The target was the putative catalytic core domain-containing protein of the NTP pyrophosphohydrolase MazG family from Massilimicrobiota sp. An134, possibly one domain of a longer chain. Enzymes of this family cleave nucleoside triphosphates, releasing pyrophosphate.

Target sequence: MKARKKDMESKPIYEYIGQPALLEQLGEEACELGQASLKMARYIRSENPTPKTAFDVTKDLVEEVSDVLVCIEELKAAGFINDKTINAMKEIKRTRWYERLGGNENV

The site lay mainly on helices, which contributed Met40, Tyr43, Ile44, Pro51, Ala54, Phe55, Thr58, Lys59, Val62 and Glu63; Asn48 and Pro49 came from loops. It was largely apolar, with charge at Lys59 and Glu63. The binder was a nanobody of 120 residues, numbered sequentially along the chain.

Starting binder sequence: QVQLQESGGGLVQAGGSLRLSCAASGSIFSLLLSGWYRQAPGKQRELLASIFIGGGTTYADSVKDRFTISRDNAKNTVYLQINSLKPEDTAVYYCNSVVLLRSGEFGDYWGQGTQVTVSS

The two are predicted to dock like this:
């Protein structure tokens, strides 16, 4: 999903592909991020600790985090979300996570 | 594009310590994940320790109480402190780094290795 840079940087991506396609792309990238996250978890547990595995899991994680963040930035540009609301919700979610842990760090 | 150079190996008596260094040079944006491996003659290469760009570390069970990995981001250098050395630690020690290049591409680089020999 890569547009030619010179001709397209003047408009947000959602204006070229539409809002439904942007949401579908976010869904796909979120699944790929899930796969990358689980593979990194296995690497950290010393499962499949080869040089190729280290390269692959690191590259995938950085790429998929970046892909999701770009899609989220395009959602903001399209007006689905804004930073004020999302940052407030993030603080609520982080607080609830600590409450489930009893306020103790387990990792 | 990137070179890794190990140093700090040598001959040491059992019970001694060595500090291995791995200096990275070239078109590096960041060292995403670095690791130390070793390979003894006739054996498979084994991962000993890893360190992520944010400082998190992992260790093989066989060395977790004797080896410490660390990094100096300003020097693009990764270290392995190896203590309480035993003859079975004799091997060539290799560093590896997964690198984000300034081009935006990813690379996987290895040093040439440094020999550690532990005498009884």
């Amino acid at each position: 999903m890569k547009a030619r840079k010179k001709d397209m940087e003047s408009k947000p991506i959602y204006e070229y592909i539409g809002q439904p396609a942007l949401l579908e792309q976010l869904g796909e990238e979120a699944c790929e991020l899930g796969q990358a996250s689980l593979k990194m978890a296995r690497y950290i547990r010393s499962e499949n600790p080869t040089p190729k595995t280290a390269f692959d899991v690191t590259k995938d994680l950085v790429e998929e985090v970046s892909d999701v963040l770009v899609c989220i930035e395009e959602l903001k540009a399209a007006g689905f979300i804004n930073d004020k609301t999302i940052n407030a919700m993030k603080e609520i979610k982080r607080t609830r996570w600590y409450e489930r842990l009893g306020g103790n760090e387990n990792v | 594009q990137v070179q890794l150079q190990e140093s700090g190996g040598g001959l040491v008596q059992a019970g001694g310590s060595l500090r291995l260094s791995c200096a990275a040079s070239g078109s590096i944006f960041s060292l995403l994940l670095s690791g130390w491996y070793r390979q003894a003659p006739g054996k498979q290469r084994e991962l000993l320790a890893s360190i992520f760009i944010g400082g998190g570390t992992t260790y093989a069970d066989s060395v977790k109480d004797r080896f410490t990995i660390s990094r100096d981001n300003a020097k693009n250098t990764v270290y392995l402190q190896i203590n309480s050395l035993k003859p079975e630690d004799t091997a060539v020690y290799y560093c590896n780094s997964v690198v984000l290049l300034r081009s935006g591409e990813f690379g996987d680089y290895w040093g040439q290795g440094t020999q550690v020999t532990v005498s009884s």

In the starting model, the binder's CDR3 residues Val98, Phe106 and Asp108 all met target Phe55, and Phe106 also reached Lys59, Val62 and Glu63. In CDR1, Leu32 lay against target Thr58 and Leu33 against Tyr43 and Ala54. In CDR2, Ser50 hydrogen-bonded to Tyr43, Phe52 covered Met40, Tyr43 and Ile44, and binder Thr58 touched Ile44. Framework residues Tyr37 and Trp110 contacted Pro51, and Leu47 contacted Tyr43. Both the structures and the judgements of binding were computed, not measured, so whether any of these designs binds remains unknown. Each step was compared with the best design so far, the parent sequence.

The first step combined p.Ser50Gln, p.Phe52Gly and p.Thr58Asn in CDR2 with p.Val98Thr in CDR3. The variant, modelled in complex with the target, was seemingly a weaker binder, and the parent sequence was kept. The model gave no placement reliable enough to show what replaced the old contacts. Gly52 has no side chain with which to cover Met40, Tyr43 and Ile44, a plausible contributor, but the four effects could not be separated.

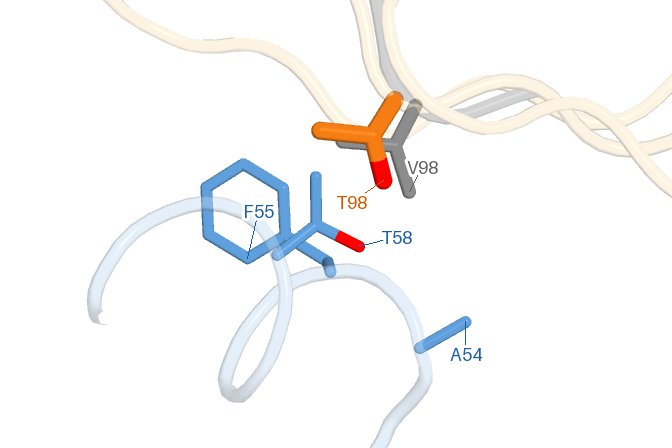
Binder p.Val98Thr near target Ala54, Phe55 and Thr58, with the old side chain in gray, the new one in orange and target residues in blue. The close-ups each come from a single predicted structure, whose polar contacts are dashed; the discussion ignores those that don't recur across predictions.

The second step was p.Asp108Leu, alone, in CDR3. Scoring suggested much better predicted binding to the target, and Leu108 entered the parent sequence. Asp108 had rested on Phe55; Leu108 touched both Phe55 and Pro51. An apolar side chain probably suited these apolar neighbours better than a charged one. Elsewhere, the Leu47 backbone gained a hydrogen bond to Asn48 and its side chain met Pro49, while binder Thr58 lost Ile44.

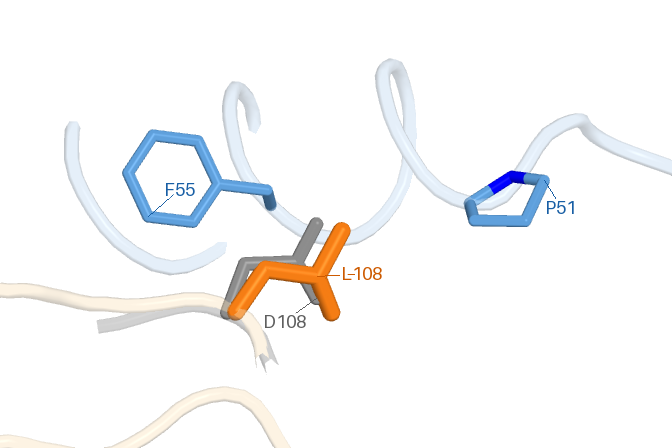
Binder p.Asp108Leu beside target Pro51 and Phe55.

The third step, p.Val98Met, again changed one CDR3 residue. Its likely effect was that predicted binding became much weaker, so Val98 was retained. Valine had touched Phe55 and Thr58, whereas methionine kept only Phe55. Both side chains are apolar, so the longer, more flexible shape of methionine may have been the difficulty.

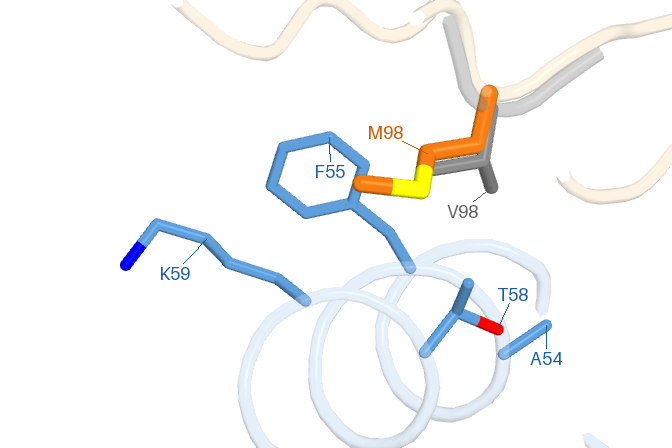
Binder p.Val98Met near target Ala54, Phe55, Thr58 and Lys59.

The fourth step paired p.Gly56Phe in CDR2 with p.Leu108Glu in CDR3. Scored against the parent sequence, the variant was predicted to bind better, and both substitutions were carried forward. Gly56 had made no steady contact, while Phe56 lay against Ile44, apolar against apolar. Glu108 still touched Pro51 and Phe55. The new Phe56 contact may have helped, but the pair was not separated.

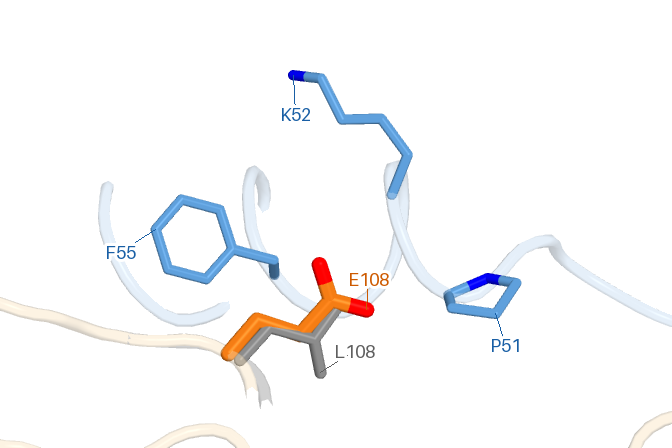
Binder p.Leu108Glu near target Pro51, Lys52 and Phe55.

The fifth step joined p.Leu33Trp in CDR1 to p.Phe52Tyr in CDR2. Predicted affinity for the target was reduced, and neither was kept. Trp33 exchanged Tyr43 for Ala54, while Tyr52 stayed on Met40 as Phe52 had. Val98 gained Ala54, but Tyr37 lost Pro51, and the backbones of Arg45 and Leu47 lost their hydrogen bonds to Asn48. The bulk of tryptophan may have disturbed this framework edge.

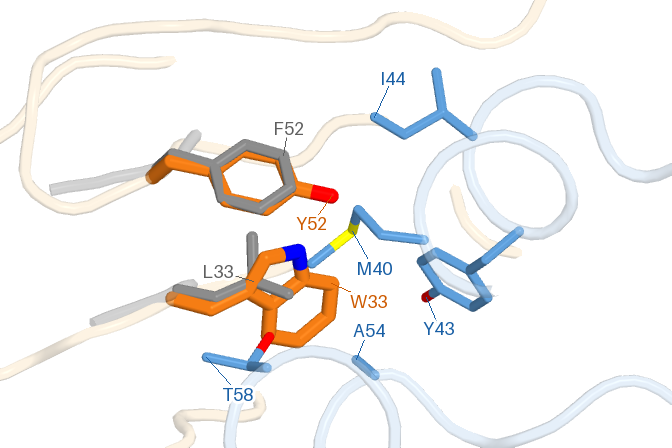
Binder p.Leu33Trp and p.Phe52Tyr near target Met40, Tyr43, Ile44, Ala54 and Thr58.

The sixth step set p.Leu33Trp alongside p.Gly107Phe in CDR3. This variant, in its modelled complex, was seemingly a weaker binder, and the parent sequence stood. Trp33 again left Tyr43 for Ala54, and the Arg45 backbone lost its hydrogen bond to Asn48. Phe107 made only the same marginal contact with Phe55 as Gly107, so its added bulk bought no visible contact. Which substitution did the harm was unresolved.

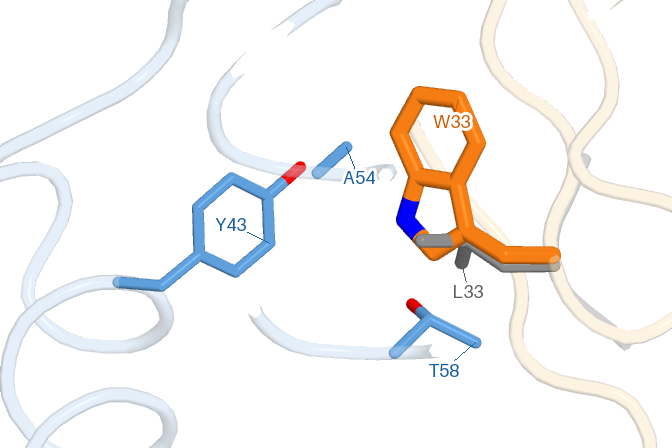
Binder p.Leu33Trp near target Tyr43, Ala54 and Thr58.

The seventh step combined p.Leu33Phe with p.Phe106Arg in CDR3. Scoring suggested much poorer predicted binding to the target, and both were dropped. Phe106 had covered Phe55, Lys59, Val62 and Glu63, and Leu33 had met Tyr43; the variant's own contacts could not be read with confidence. Arg106 removed an aromatic ring from an apolar patch and brought positive charge towards Lys59, a likely but unisolated cause.

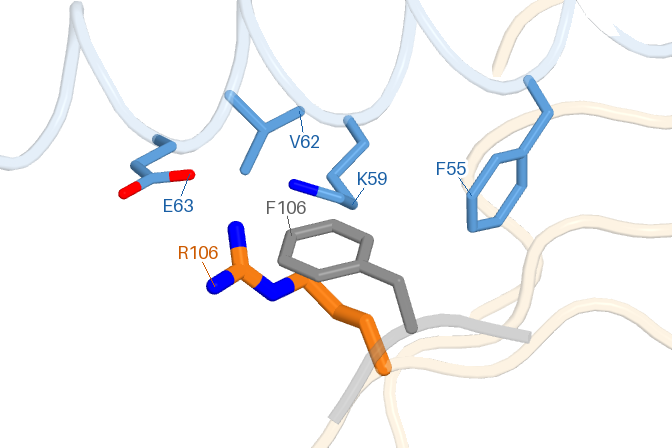
Binder p.Phe106Arg near target Phe55, Lys59, Val62 and Glu63.

The eighth step paired p.Leu33Tyr with p.Phe56Ile. The predicted effect was weaker binding, and the parent sequence was retained. Tyr33 added a hydrogen bond to Tyr43 and a contact with Ala54, and Phe52 also reached Tyr43. Against this, Ile56 lost Ile44, Glu108 lost Pro51, and the backbones of Arg45 and Leu47 lost Asn48. The gains at Tyr43 apparently did not repay those losses.

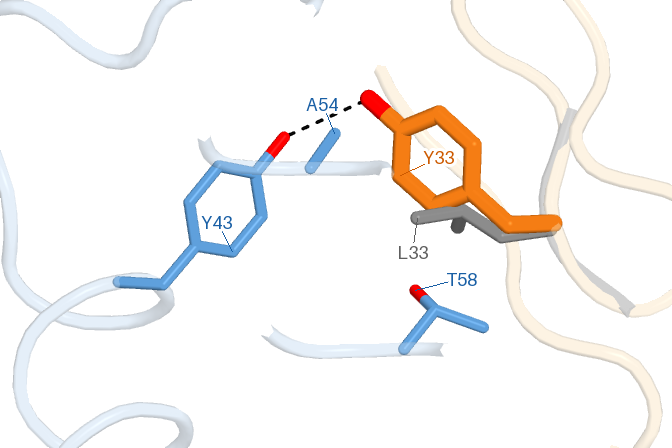
Binder p.Leu33Tyr near target Tyr43, Ala54 and Thr58.

The ninth step made four substitutions: p.Leu32His and p.Leu33Ser in CDR1, and p.Phe106Trp and p.Glu108Lys in CDR3. Scored against the parent sequence, the variant was predicted to bind much worse, and none was adopted. The parent residues had contacted Thr58, Tyr43, the Phe55 to Glu63 patch, and Pro51 with Phe55, respectively, but no new contacts could be assigned reliably. Polar His32 and Ser33 were perhaps poor replacements for apolar leucines, though no single culprit was identified.

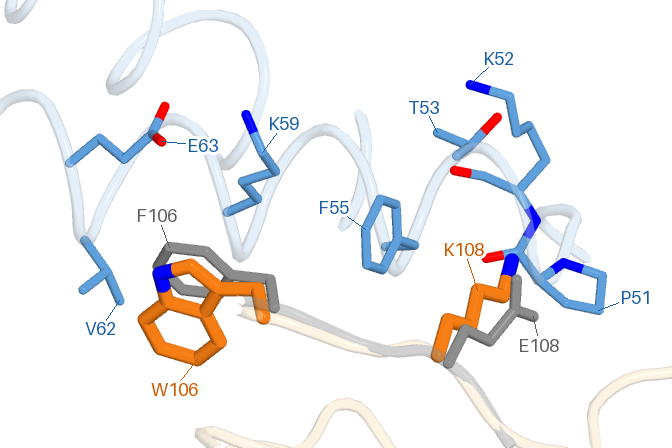
Binder p.Phe106Trp and p.Glu108Lys, laid onto the earlier design's pose, near target Pro51, Lys52, Thr53, Phe55, Lys59, Val62 and Glu63.

The tenth step combined p.Ser50Asp in CDR2 with p.Gly104Arg in CDR3. Predicted affinity for the target was improved, and both entered the parent sequence. Ser50 no longer had a steady contact in that parent, whereas Asp50 hydrogen-bonded to Tyr43 and lay against it. Arg104, like Gly104, touched nothing steadily. The polar pairing at Tyr43 was therefore the more visible explanation, but the contribution of Arg104 was not tested separately.

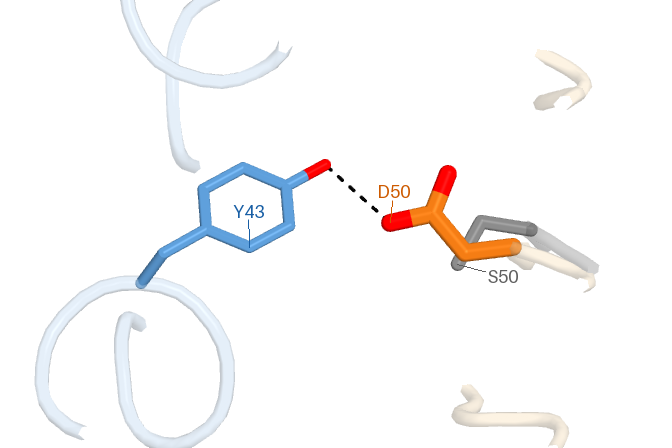
Binder p.Ser50Asp beside target Tyr43.

The eleventh step brought together p.Phe52Leu and p.Phe56Met in CDR2 with p.Phe106Tyr and p.Gly107Pro in CDR3. The variant, as modelled with the target, was seemingly a far weaker binder, and all four were discarded. The old residues had met Met40, Ile44, the Phe55 to Glu63 patch and, marginally, Phe55; their replacements had no dependable placement. Proline's rigidity may have upset the loop, but this step could not show it.

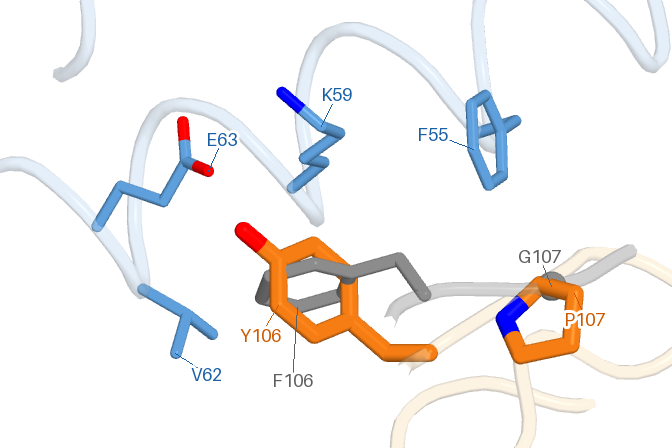
Binder p.Phe106Tyr and p.Gly107Pro, laid onto the earlier design's pose, near target Phe55, Lys59, Val62 and Glu63.

The twelfth step combined p.Phe29Leu in CDR1, p.Thr58Ile in CDR2, and p.Phe106Tyr and p.Glu108Leu in CDR3. Scoring suggested better predicted binding to the target, and all four were carried forward. Tyr106 kept the whole contact set of Phe106 and added a hydrogen bond to Glu63. Ile58 settled against Ile44, which binder Thr58 had only grazed, and Leu108 retained Pro51 and Phe55. Leu32 gained Val62, while Leu33 and Asp50 lost packing against Tyr43. Residue 29 had no steady contact before or after. Added apolar and polar contacts may both have helped, without a separable share for each.

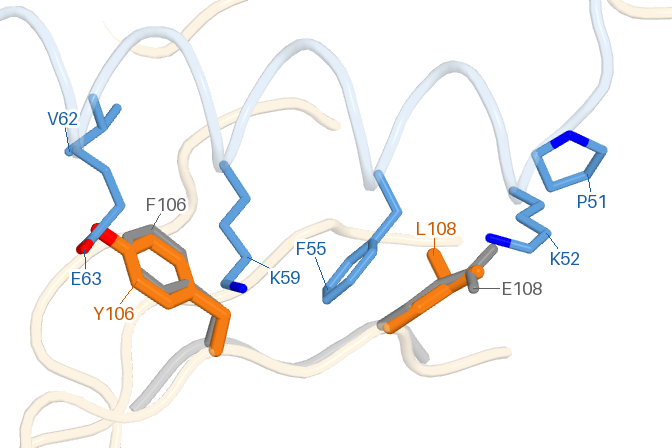
Binder p.Phe106Tyr and p.Glu108Leu near target Pro51, Lys52, Phe55, Lys59, Val62 and Glu63.

The thirteenth step was p.Gly107Asn alone. Its likely effect was that predicted binding became neither stronger nor weaker, and Gly107 was kept. Both residues only grazed Phe55, consistent with a side chain that added little at this edge.

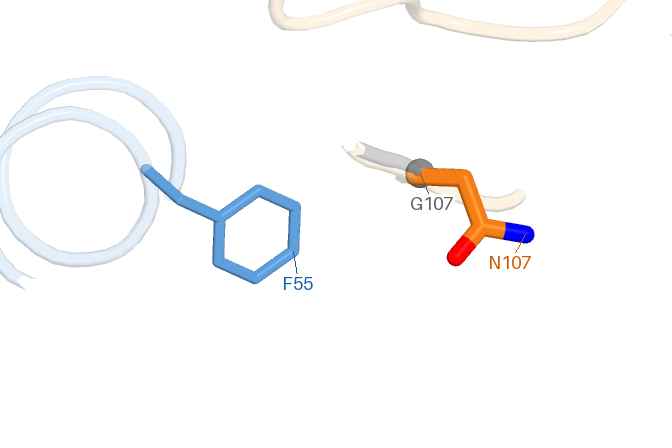
Binder p.Gly107Asn near target Phe55.

The fourteenth step joined p.Phe56Trp to p.Val98Thr. Scored against the parent sequence, the variant was predicted to bind equivalently, and the parent was unchanged. Trp56 remained on Ile44, Thr98 remained on Phe55 and Thr58, and Leu33 gained Ala54. The preserved contacts fit the result: one aromatic side chain replaced another, and threonine is close to valine in size.

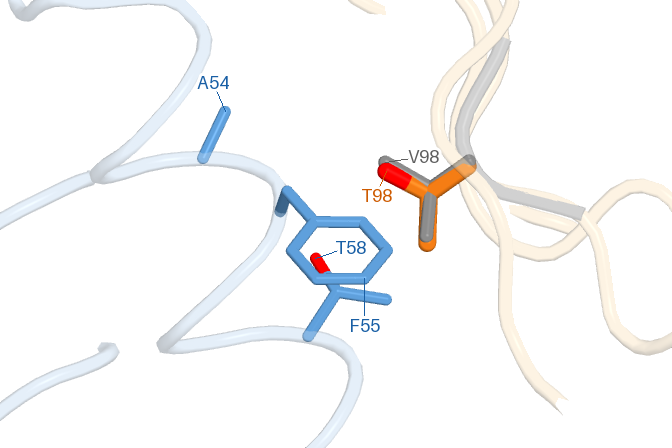
Binder p.Val98Thr near target Ala54, Phe55 and Thr58.

The fifteenth step paired p.Tyr106Ser with p.Leu108Phe. Predicted affinity for the target was reduced, and neither was retained. Ser106 kept only Lys59, losing Phe55, Val62 and both contacts with Glu63; Phe108 stayed on Phe55 but exchanged Pro51 for Lys52. Serine was probably too small to cover the patch, although the share due to Phe108 was unknown.

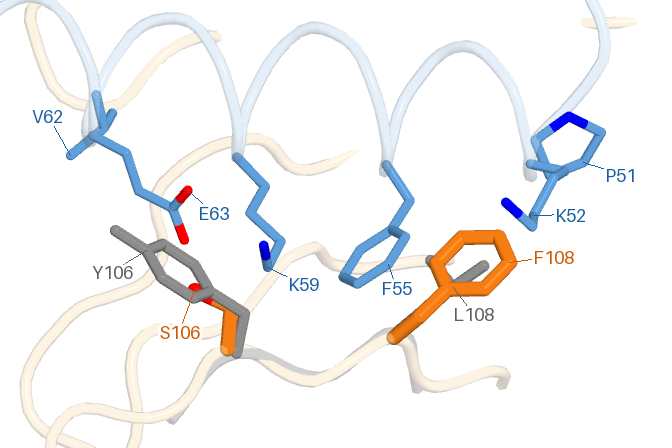
Binder p.Tyr106Ser and p.Leu108Phe near target Pro51, Lys52, Phe55, Lys59, Val62 and Glu63.

The sixteenth step was p.Leu33Asn alone. The variant, modelled in its complex, was seemingly a weaker binder, and Leu33 stayed. Leucine had made slight contacts with Tyr43, Ala54 and Thr58; asparagine kept only a slight one with Thr58. Asp50 and Ile58 gained Tyr43, but Leu47 lost both its backbone hydrogen bond to Asn48 and its contact with Pro49. A polar side chain was perhaps less at home in this apolar setting.

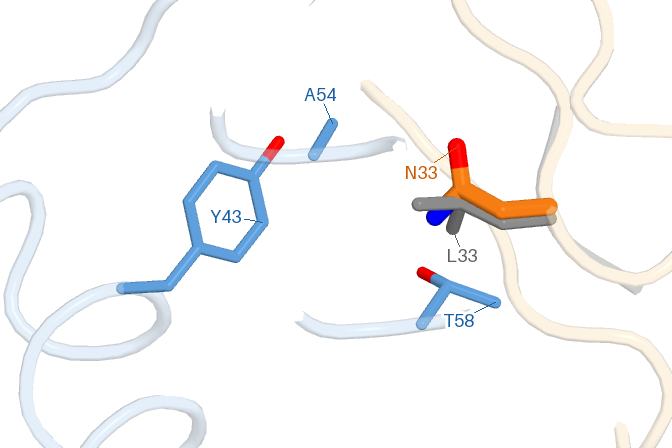
Binder p.Leu33Asn near target Tyr43, Ala54 and Thr58.

The seventeenth step combined p.Val98Ile with p.Tyr106Phe. Scoring suggested essentially unchanged predicted binding to the target, and the parent sequence remained in place. Ile98 kept Phe55 and Thr58 and added Ala54. Phe106 kept the packing of Tyr106 but lost the hydrogen bond to Glu63. The shared aromatic ring may matter more than that bond, though a small gain at residue 98 could have masked its loss.

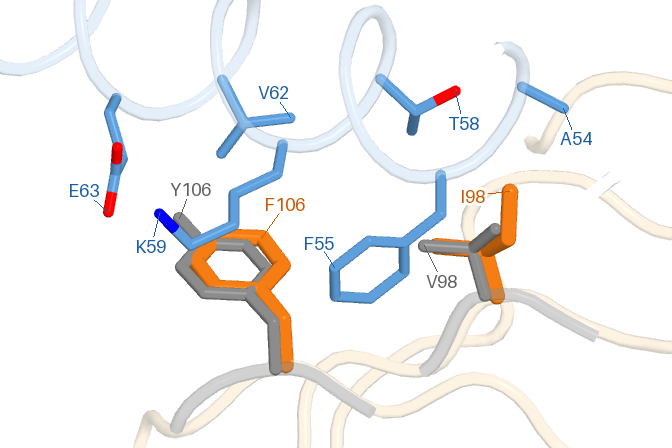
Binder p.Val98Ile and p.Tyr106Phe near target Ala54, Phe55, Thr58, Lys59, Val62 and Glu63.

The eighteenth step was p.Gly107Pro alone. Its predicted effect was much weaker binding, and Gly107 was kept. Gly107 had only grazed Phe55, so lost contact hardly accounts for the size of the drop, and the proline had no reliable placement. Restricted backbone freedom is a reasonable inference, and it could also have contributed to the poor result of the earlier four-substitution variant carrying Pro107.

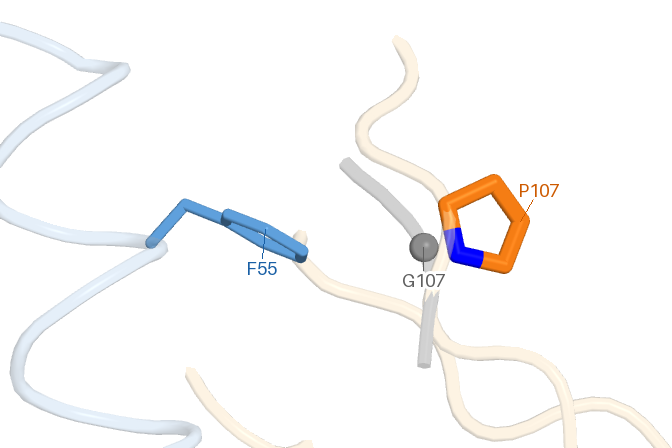
Binder p.Gly107Pro near target Phe55.

The nineteenth step paired p.Phe52Leu with p.Leu108Val. Scored against the parent sequence, the variant was predicted to bind worse, and neither was adopted. Leu52 only grazed Met40, which Phe52 had covered, and Val108 kept Phe55 but lost Pro51. Asp50 gained packing on Tyr43. The smaller side chains probably covered less of the apolar surface, with their separate costs unknown.

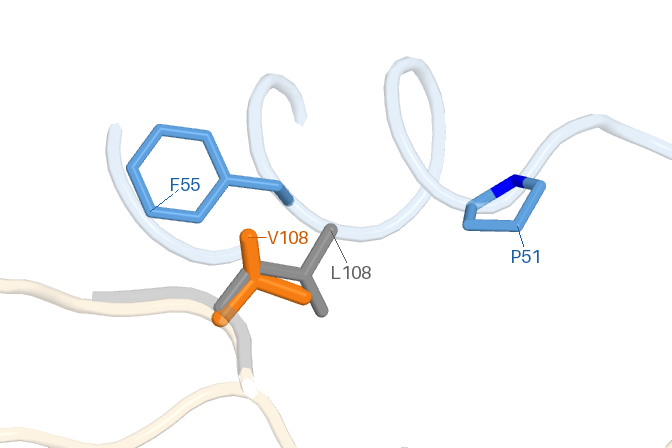
Binder p.Leu108Val near target Pro51 and Phe55.

The best design overall was thus the parent sequence established at the twelfth step, predicted to bind far better than the starting nanobody. It differed from that starting design by Leu29, Asp50, Phe56, Ile58, Arg104, Tyr106 and Leu108.

Best binder sequence: QVQLQESGGGLVQAGGSLRLSCAASGSILSLLLSGWYRQAPGKQRELLADIFIGGFTIYADSVKDRFTISRDNAKNTVYLQINSLKPEDTAVYYCNSVVLLRSREYGLYWGQGTQVTVSS

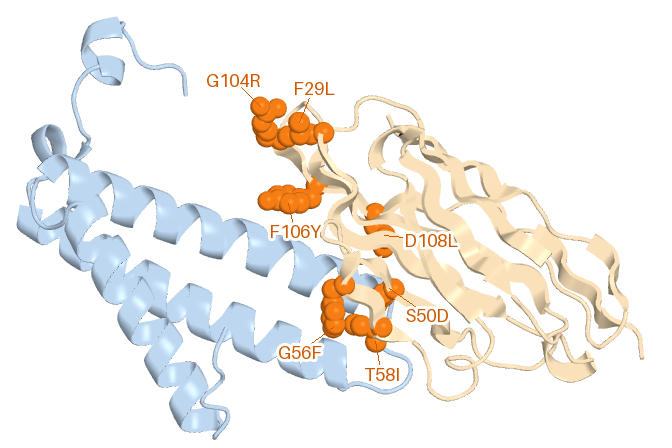
The whole final complex, with the target in pale blue, the binder in pale orange and the side chains that differ from the start as orange spheres.

Taken together, the predictions favored a binder that covers the apolar helical surface and places a few polar groups at its edges. At binder position 106 they favored a large aromatic residue, Phe or Tyr, over Phe55, Lys59, Val62 and Glu63; Arg, Trp and Ser appeared only in weaker combinations. Position 108 favored Leu against Pro51 and Phe55, clearly so over Asp; Glu was also tolerated in an improved pair. Position 98 favored a compact side chain, with Val, Thr and Ile all compatible with good designs, whereas Met alone was strongly unfavorable.

In CDR2, Phe52 on Met40 was never bettered, and an aromatic residue at 56 and Ile at 58 suited Ile44, though their individual worth was not isolated. Asp50 offered a polar partner for Tyr43, with the same reservation. In CDR1, Leu33 was best left alone: Asn was worse by itself, and Trp, Tyr, Phe and Ser occurred only in weaker combinations. Leu32, against Thr58 and Val62, was replaced only once, by His in a poor combination. Framework residues Tyr37, Leu47 and Trp110 held Pro51, Asn48 and Pro49 and were never varied. At position 107, Gly or Asn was acceptable, but proline was to be avoided.